# Nanobody variants against a Bacillota transposase DDE domain-containing protein

The target was a transposase DDE domain-containing protein from Bacillota.

Target sequence: MSKRNSYSKTDPDATFMHMKDDHMRNGQLKPAYNVQIAVESEYVTGVGIFDDRNDIATLIPMLNNMKEKLGHKYLNVIADSGYESEENYLYLEANEQIHYIKPQTYEKWKKRNFKNDISKRENMRYDAESDFYICHNNRKLIPTSIIHRTSASGYKSEVTVYECENCDNCIHKIKCTKAKGNRKIQVSKVFVKNREISYKNITTEFGIKLRINRSIQVEGAFGILKSDYDNTWKK

Starting nanobody, numbered sequentially along the chain: EVQLVESGGGLVQPGRSLTLSCAASGSLTDLDILGWYRQAPGKQRELVAAIDGEGAFYADSVKGRFTISRDNAKNSIYLQMNSLRPEDTALYYCARTFVGGPGGVYWGQGTQVTVSS

Co-folded model of the target and the binder:
């Protein structure tokens, strides 16, 4: 029978963060590497150095490298909004990992101006059984086409185009769309589904606890890693 | 209760100008959209122009000839109608909607504009 000694305190969680250089604070712009760290219970479990300018492209390589080196994968993956992408969501779903990635729009959703913005898909009612959205004027946006896209990384996605059946003589149109014709929205169903799951996960009592612990771990880990990186990690 | 009172309609010759006014009860906010619809006999009511706190919309049939404006101090909107044509003959309705709550449109009683020789 297999031993259970891998059930140490390090098992269930991974927190991802970007360690930023102070170059922006001193008023200088310089080329900077994107330094990614992963922590568990205040221990650094992974470090990656990337020439990518954004965090999105670093999550999957970090997770793969950690899985290979540690011999296991984390059940819970906690990350800030800089890691939110459809590709990252799908990777985590395929690996049966639970994502706690903050939606990029999370803080915007709380603002009164966003809540009153009738142009936002998030403020439209969605009928999942019949697959249509309902605008502020109670008209249906129905699917009319599918766009297939391939990203620079080779990731393939589908975007459903929903179009309002009729925007003629709609006084709300001035706040709804600048398009001359009927209002359209483009929706990736995979992205929206996973964003809703991530939003639910981060707002649970458990999710809040994980995010608070990440803030505590990040501060300590940044201090330790920054010192070791300057003197030790170059090896 | 929302009330809208139109004025300024009348009979004019083709090529002349007319200004419609609509006074709204209560204060206008950033969430209010006001506008003008028109309905000619036997035709469907159509949106002519609309205005909010940031900008205006015009139907293609009136673009370049009509100008909508808003005076928040008087809780009023105006429709300046230039180069009037016989096909502009209609009953003109002021309309108000509020985007911060349930949908719906409040209507004025209408003012008649007749463009004829």
């Amino acid at each position: 029978m297999s031993k259970r000694n891998s059930y140490s305190k390090t098992d269930p969680d991974a927190t991802f963060m970007h360690m930023k250089d102070d170059h922006m604070r001193n008023g200088q712009l310089k080329p900077a590497y994107n330094v990614q760290i992963a922590v568990e219970s205040e221990y650094v479990t992974g470090v990656g150095i990337f020439d990518d300018r954004n965090d999105i492209a670093t999550l999957i390589p970090m997770l793969n490298n950690m899985k290979e080196k540690l011999g296991h994968k984390y059940l819970n993956v906690i990350a800030d909004s800089g890691y939110e992408s459809e590709e990252n969501y799908l990777y985590l779903e395929a690996n049966e990992q639970i994502h706690y990635i903050k939606p990029q729009t999370y803080e915007k959703w709380k603002k009164r101006n966003f809540k009153n913005d009738i142009s936002k898909r998030e403020n439209m009612r969605y009928d999942a059984e019949s697959d249509f959205y309902i605008c502020h004027n109670n008209r249906k946006l129905i699917p009319t086409s599918i766009i297939h896209r391939t990203s620079a990384s080779g990731y393939k996605s589908e975007v459903t185009v929903y179009e309002c059946e009729n925007c003629d003589n709609c006084i709300h149109k001035i706040k709804c769309t600048k398009a001359k014709g009927n209002r359209k929205i483009q929706v990736s169903k995979v992205f929206v589904k996973n964003r809703e799951i991530s939003y639910k996960n981060i707002t649970t009592e458990f999710g809040i606890k994980l995010r608070i612990n990440r803030s505590i771990q990040v501060e300590g880990a940044f201090g330790i890693l920054k010192s070791d990186y300057d003197n030790t990690w170059k090896k | 209760e929302v009330q809208l009172v139109e004025s300024g309609g009348g009979l004019v010759q083709p090529g002349r100008s007319l200004t419609l006014s609509c006074a709204a009860s209560g204060s206008l906010t950033d969430l209010d959209i006001l506008g003008w619809y028109r309905q000619a006999p036997g035709k469907q009511r159509e949106l002519v122009a609309a205005i909010d706190g940031e900008g205006a919309f015009y139907a293609d049939s009136v673009k370049g000839r009509f100008t909508i404006s808003r005076d928040n101090a008087k809780n009023s909107i105006y429709l300046q109608m230039n180069s009037l044509r016989p096909e502009d003959t209609a009953l003109y309705y002021c309309a108000r909607t509020f985007v911060g709550g349930p949908g719906g449109v409040y209507w004025g009683q209408g003012t008649q504009v007749t463009v004829s020789s």

All structures and outcomes here are computed predictions, and real binding may differ.

## CDR3 and CDR1

The T97A change in the binder's CDR3 gave a variant predicted to bind more tightly than the starting design, and it became the current lead. Thr97 had rested against target Ile171 and His172, with a hydrogen bond to the histidine, whereas Ala97 kept only the His172 packing. Elsewhere, binder Ile33 gained contact with target His172, and the backbone of binder Phe98 formed a hydrogen bond to target His136. The smaller side chain may have let its neighbours settle closer, outweighing the lost bond.

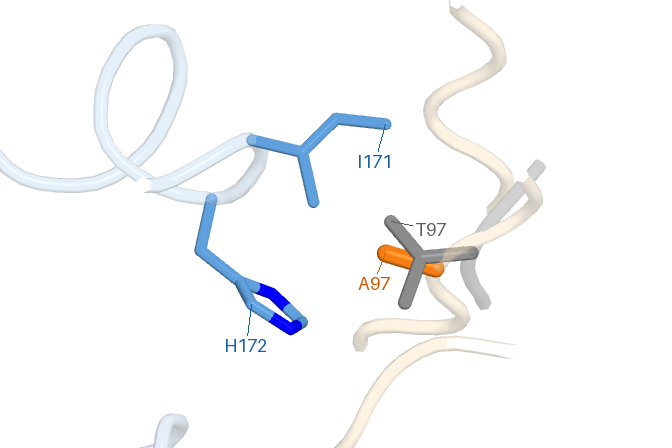
T97A beside target Ile171 and His172, with the old side chain in gray, the new one in orange and target residues in blue. In every panel, a dashed line is a polar contact in that particular model; only those that persist from model to model count as bonds in the text.

With I33Q in CDR1 and V99A in CDR3, the nanobody was predicted to bind far more weakly than the current lead. Ile33 had packed against target Ile171, His172, Ile174 and Lys175, and Val99 against target Ile118 and Lys175. The variant could not be placed reliably on the target. Loss of nonpolar packing is a likely cause, but the two changes were not separated.

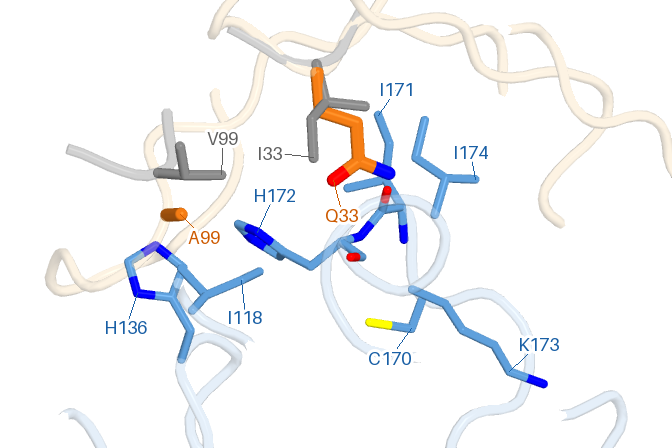
I33Q and V99A overlaid on the lead's pose, near target Ile118, Ile171, His172 and Ile174.

I33Y was predicted to bind far worse, and no dependable binding geometry emerged. Tyrosine offers ample surface for packing, but its rigid ring probably did not fit where the compact isoleucine had met target Ile171, His172, Ile174 and Lys175.

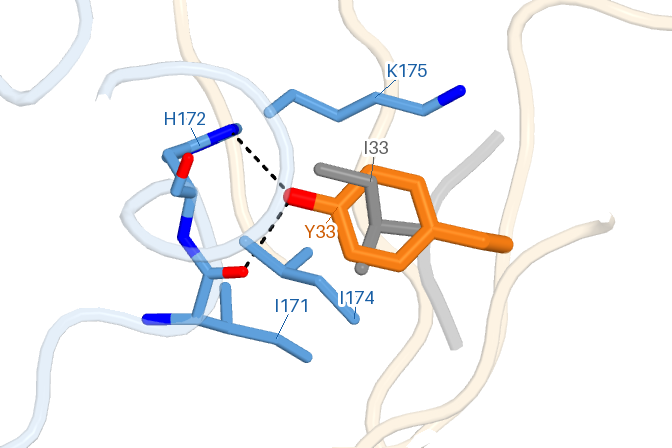
I33Y with target Ile171, His172, Ile174 and Lys175.

The CDR3 change G104V led to much weaker predicted binding. Gly104 had only brushed target His136, Asn137 and His172, yet with valine the binder's placement became uncertain. Glycine allows backbone shapes that valine disfavours, so the loop, with its other residues unchanged, may have adapted poorly.

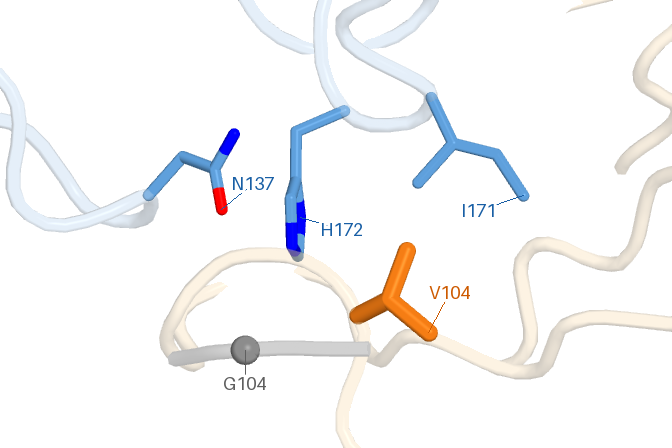
G104V overlaid on the lead's pose, near target Asn137, Ile171 and His172.

A variant carrying F98R, also in CDR3, was predicted to bind far worse and yielded no trustworthy complex. Phe98 had bonded to target His136 through its backbone, which arginine could also do in principle, so the contacts do not explain the result. The aromatic ring may have supported the loop's own shape.

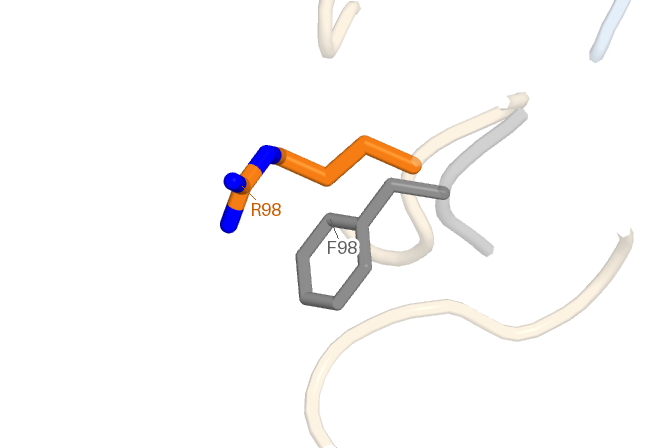
F98R overlaid on the lead's pose, with no target residue near enough to be drawn.

L31V in CDR1 was predicted to bind more weakly. Leu31 had lain against target Asn116, while Val31 made only a glancing contact with target Lys175. Valine is similarly nonpolar but shorter, and it apparently lacked the reach to keep that packing.

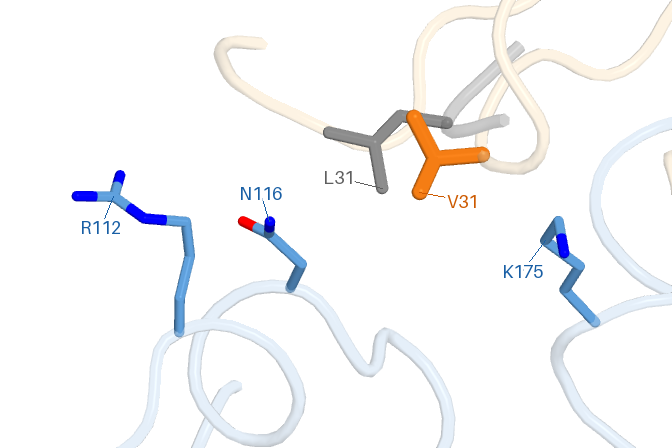
L31V with target Arg112, Asn116 and Lys175.

G101R and G104V together, both in CDR3, were predicted to make the nanobody bind better, and both were carried forward. Neither new side chain did much at the interface: Arg101 grazed target His136 as the glycine had, and Val104 grazed only target His172. The gains lay nearby, where binder Val99 reached target Asn116, binder Pro102 packed against target His136, and binder Gly103 formed a backbone-to-backbone hydrogen bond with that histidine. In the framework, binder Tyr37 lost its packing against target Asn169, as did binder Leu47 against target Ile171.

The pair probably favoured a loop shape that presented the backbone better. Since G104V alone had fared much worse on the same lead, its effect depended on position 101. G101R was not tested alone.

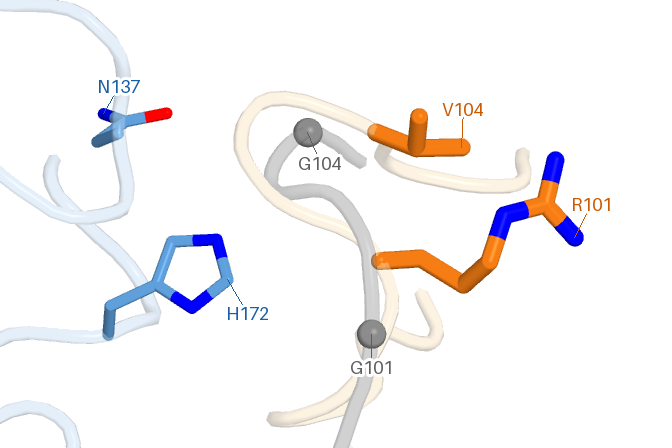
G101R and G104V with target Asn137 and His172.

## Around target Ile171 and Ile174

After F57K in CDR2, the nanobody was predicted to bind more tightly, and this variant became the current lead. Phe57 had scarcely reached target Ile174, whereas Lys57 packed against it. Binder Tyr37 and Leu47 also regained their packing against target Asn169 and Ile171, respectively. No salt bridge appeared, which suggests that lysine's flexible hydrocarbon stem suited this spot better than a rigid ring.

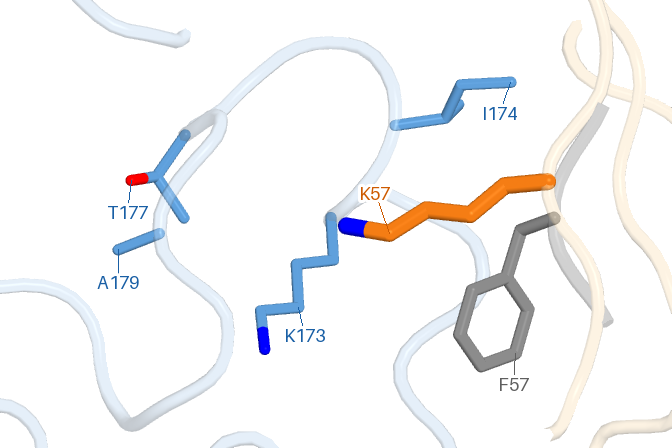
F57K with target Lys173, Ile174, Thr177 and Ala179.

The CDR3 pair A97V and F98T was predicted to bind much more weakly, with no well-defined position on the target. In the current lead, Ala97 lightly touched target Ile171 and His172, and the Phe98 backbone bonded to target His136. Added bulk at 97 and loss of the ring at 98 would each be consistent with earlier variants, so neither can be singled out.

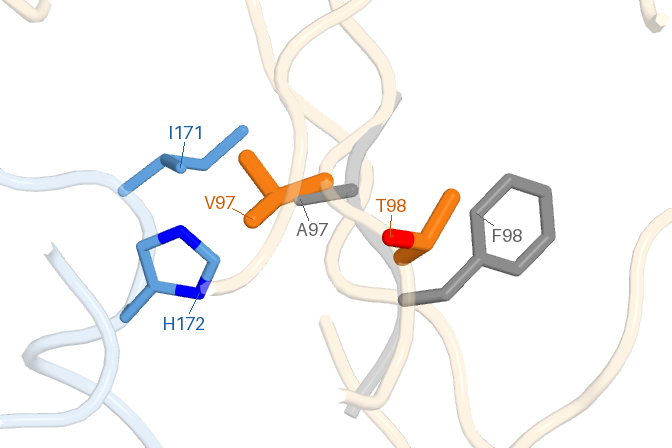
A97V and F98T overlaid on the lead's pose, near target Ile171 and His172.

A56T in CDR2 left predicted binding about the same and was not kept. Alanine and threonine both made only marginal contact with target Ile174, suggesting a peripheral position with room for a slightly larger, more polar side chain.

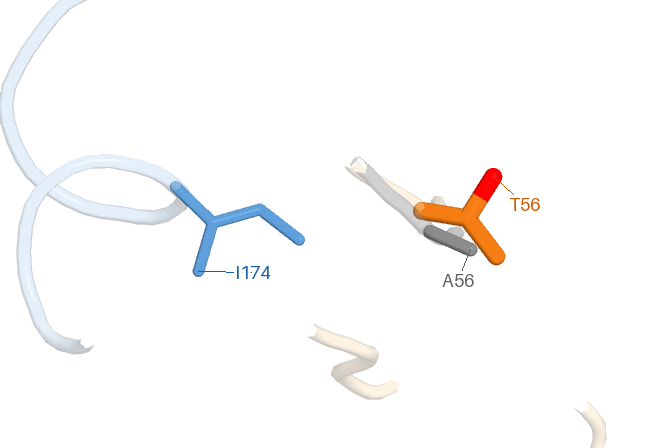
A56T beside target Ile174.

With D52W in CDR2, the variant was predicted to bind far worse. Asp52 had packed against target Ile174 and Lys175 and formed a salt bridge with the lysine. Tryptophan removed the negative charge and added considerable bulk, either of which could explain why no reliable complex was obtained.

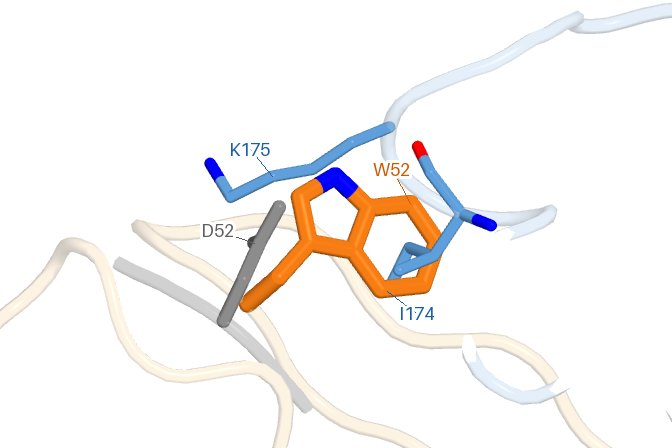
D52W overlaid on the lead's pose, near target Ile174 and Lys175.

The CDR1 variant L34F was predicted to bind about as well as the current lead, which stayed in place. Both side chains only skimmed target Ile171. Binder Leu47 lost its packing against that residue, apparently at little cost.

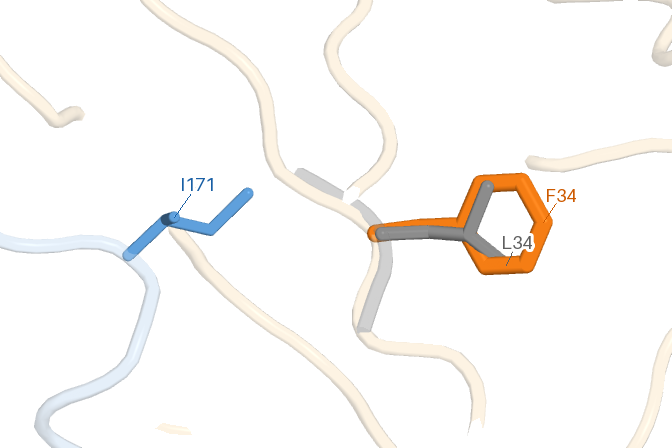
L34F beside target Ile171.

Predicted binding was far weaker with A50I in CDR2. Ala50 had sat just within reach of target Ile171 and Ile174, and the isoleucine variant found no convincing placement. Although a nonpolar side chain matches these neighbours chemically, there may have been too little room for a larger one.

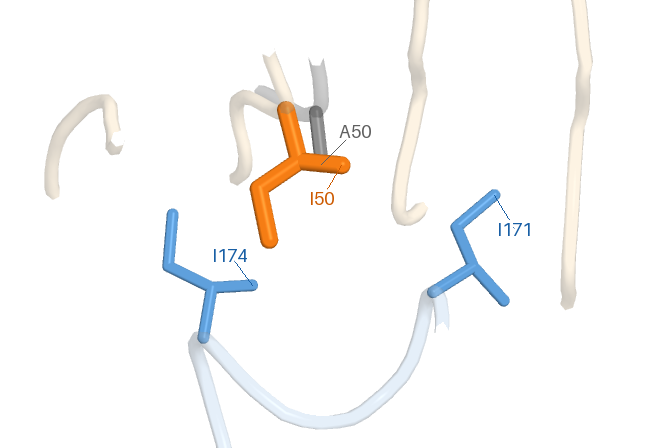
A50I overlaid on the lead's pose, near target Ile171 and Ile174.

## CDR3 near target Asn116 and His136

G100T in CDR3 was predicted to bind better and was added to the current lead. Gly100 had made slight contact with target His136, and Thr100 kept this while also brushing target Asn116. So small a difference in contacts does not readily explain the gain. Threonine may have restricted a flexible loop to a useful shape.

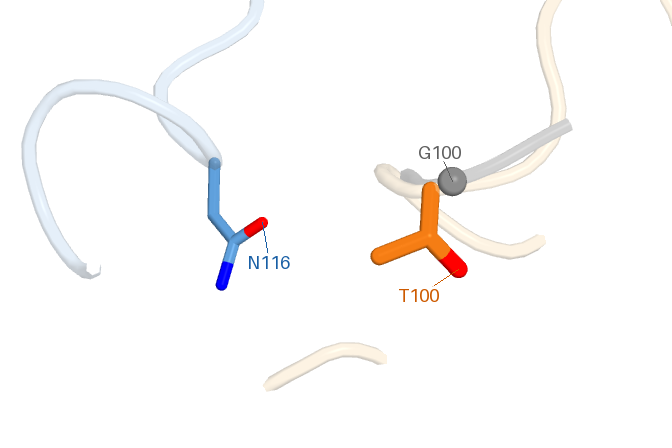
G100T beside target Asn116.

## The target surface from Ile171 to Lys175

The D52E variant in CDR2 was predicted to bind far more weakly. Glu52 retained both the packing against target Ile174 and Lys175 and the salt bridge, but binder Ile33 lost its packing against target Ile174. The extra methylene group may have preserved the charge pair by displacing the surrounding surfaces. Together with D52W, this suggests that length mattered here and that charge alone was insufficient.

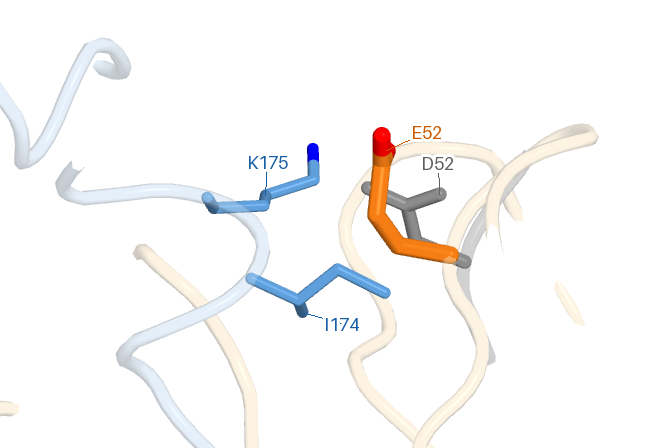
D52E with target Ile174 and Lys175.

A97M in CDR3 was predicted to bind much worse, leaving the complex unresolved. Ala97 had only light contact with target Ile171 and His172, but this did not seem to signal spare room. Alanine had outperformed both threonine and methionine, consistent with a tight space.

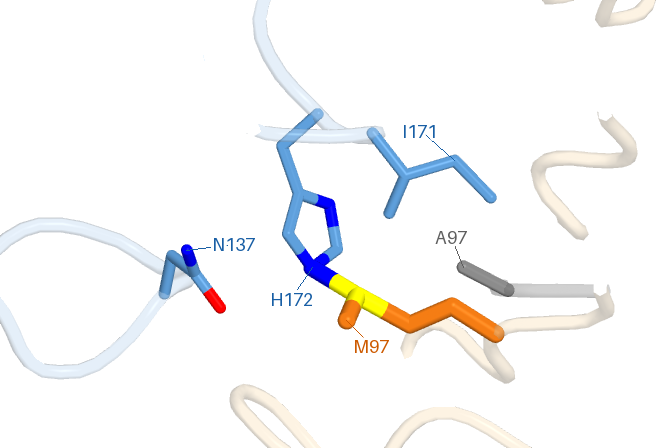
A97M overlaid on the lead's pose, near target Asn137, Ile171 and His172.

Combining A50L and A56M in CDR2 gave a variant predicted to bind worse, and neither change was kept. Leu50 packed against target Ile171 and Ile174, which alanine had only grazed, while Met56 stayed in marginal contact with target Ile174. Binder Ala97 and Val105 gained packing against target Ile171, and binder Leu47 lost it. The added contacts thus brought no net benefit. Crowding at position 50 would agree with A50I, although a contribution from Met56 cannot be excluded.

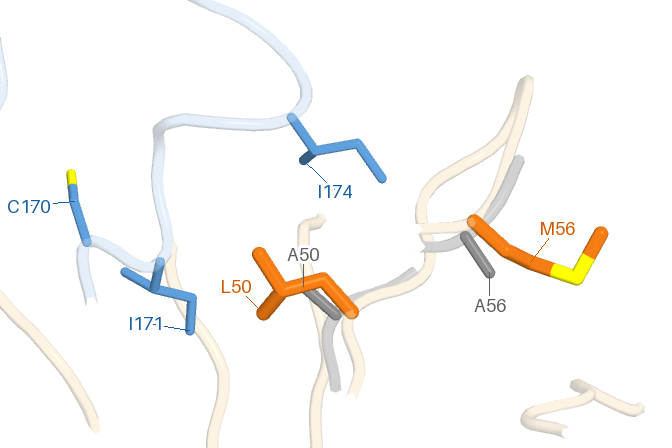
A50L and A56M with target Cys170, Ile171 and Ile174.

## The whole interface

The best design carried F57K, T97A, G100T, G101R and G104V. It was predicted to bind far more tightly than the starting nanobody, and its interface was modelled with confidence.

Final sequence: EVQLVESGGGLVQPGRSLTLSCAASGSLTDLDILGWYRQAPGKQRELVAAIDGEGAKYADSVKGRFTISRDNAKNSIYLQMNSLRPEDTALYYCARAFVTRPGVVYWGQGTQVTVSS

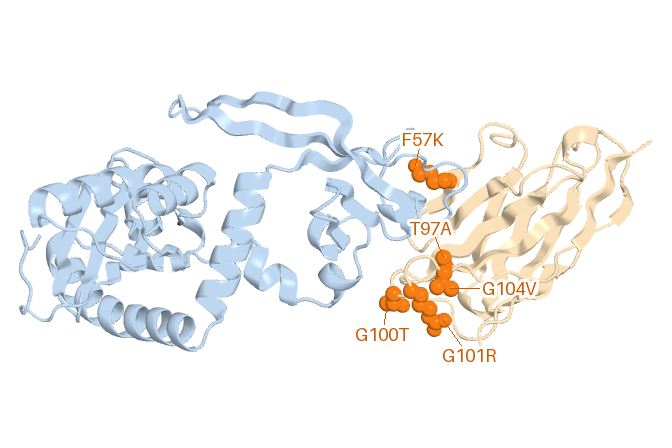
The final complex, with the target in pale blue, the binder in pale orange and the side chains that differ from the start as orange spheres.

The predictions favoured a close fit around target Ile171, His172, Ile174 and Lys175. On the binder, that meant a compact, nonpolar isoleucine at 33, a short acidic aspartate at 52 to pair with target Lys175, and a flexible lysine at 57 to lie against target Ile174. Framework Tyr37 and Leu47, which were never varied, added hydrogen bonds and packing around target Asn169 and Ile171. Binder Leu31 and Val99 supplied nonpolar packing against target Asn116, with the valine also meeting target Ile118 and Lys175.

At target His136, the predictions favoured a CDR3 that offered backbone hydrogen bonds from Phe98 and Gly103 and packing from Pro102. That loop did best with the aromatic ring kept at 98, threonine at 100, and Val104 accompanied by Arg101. Binder positions 34 and 56 each tolerated a single change without benefit. The changes to avoid, according to the predictions, were enlarging the alanines at 50 and 97, shortening Leu31, putting a bulky ring at 33, and replacing Asp52 with a longer side chain, even one of the same charge.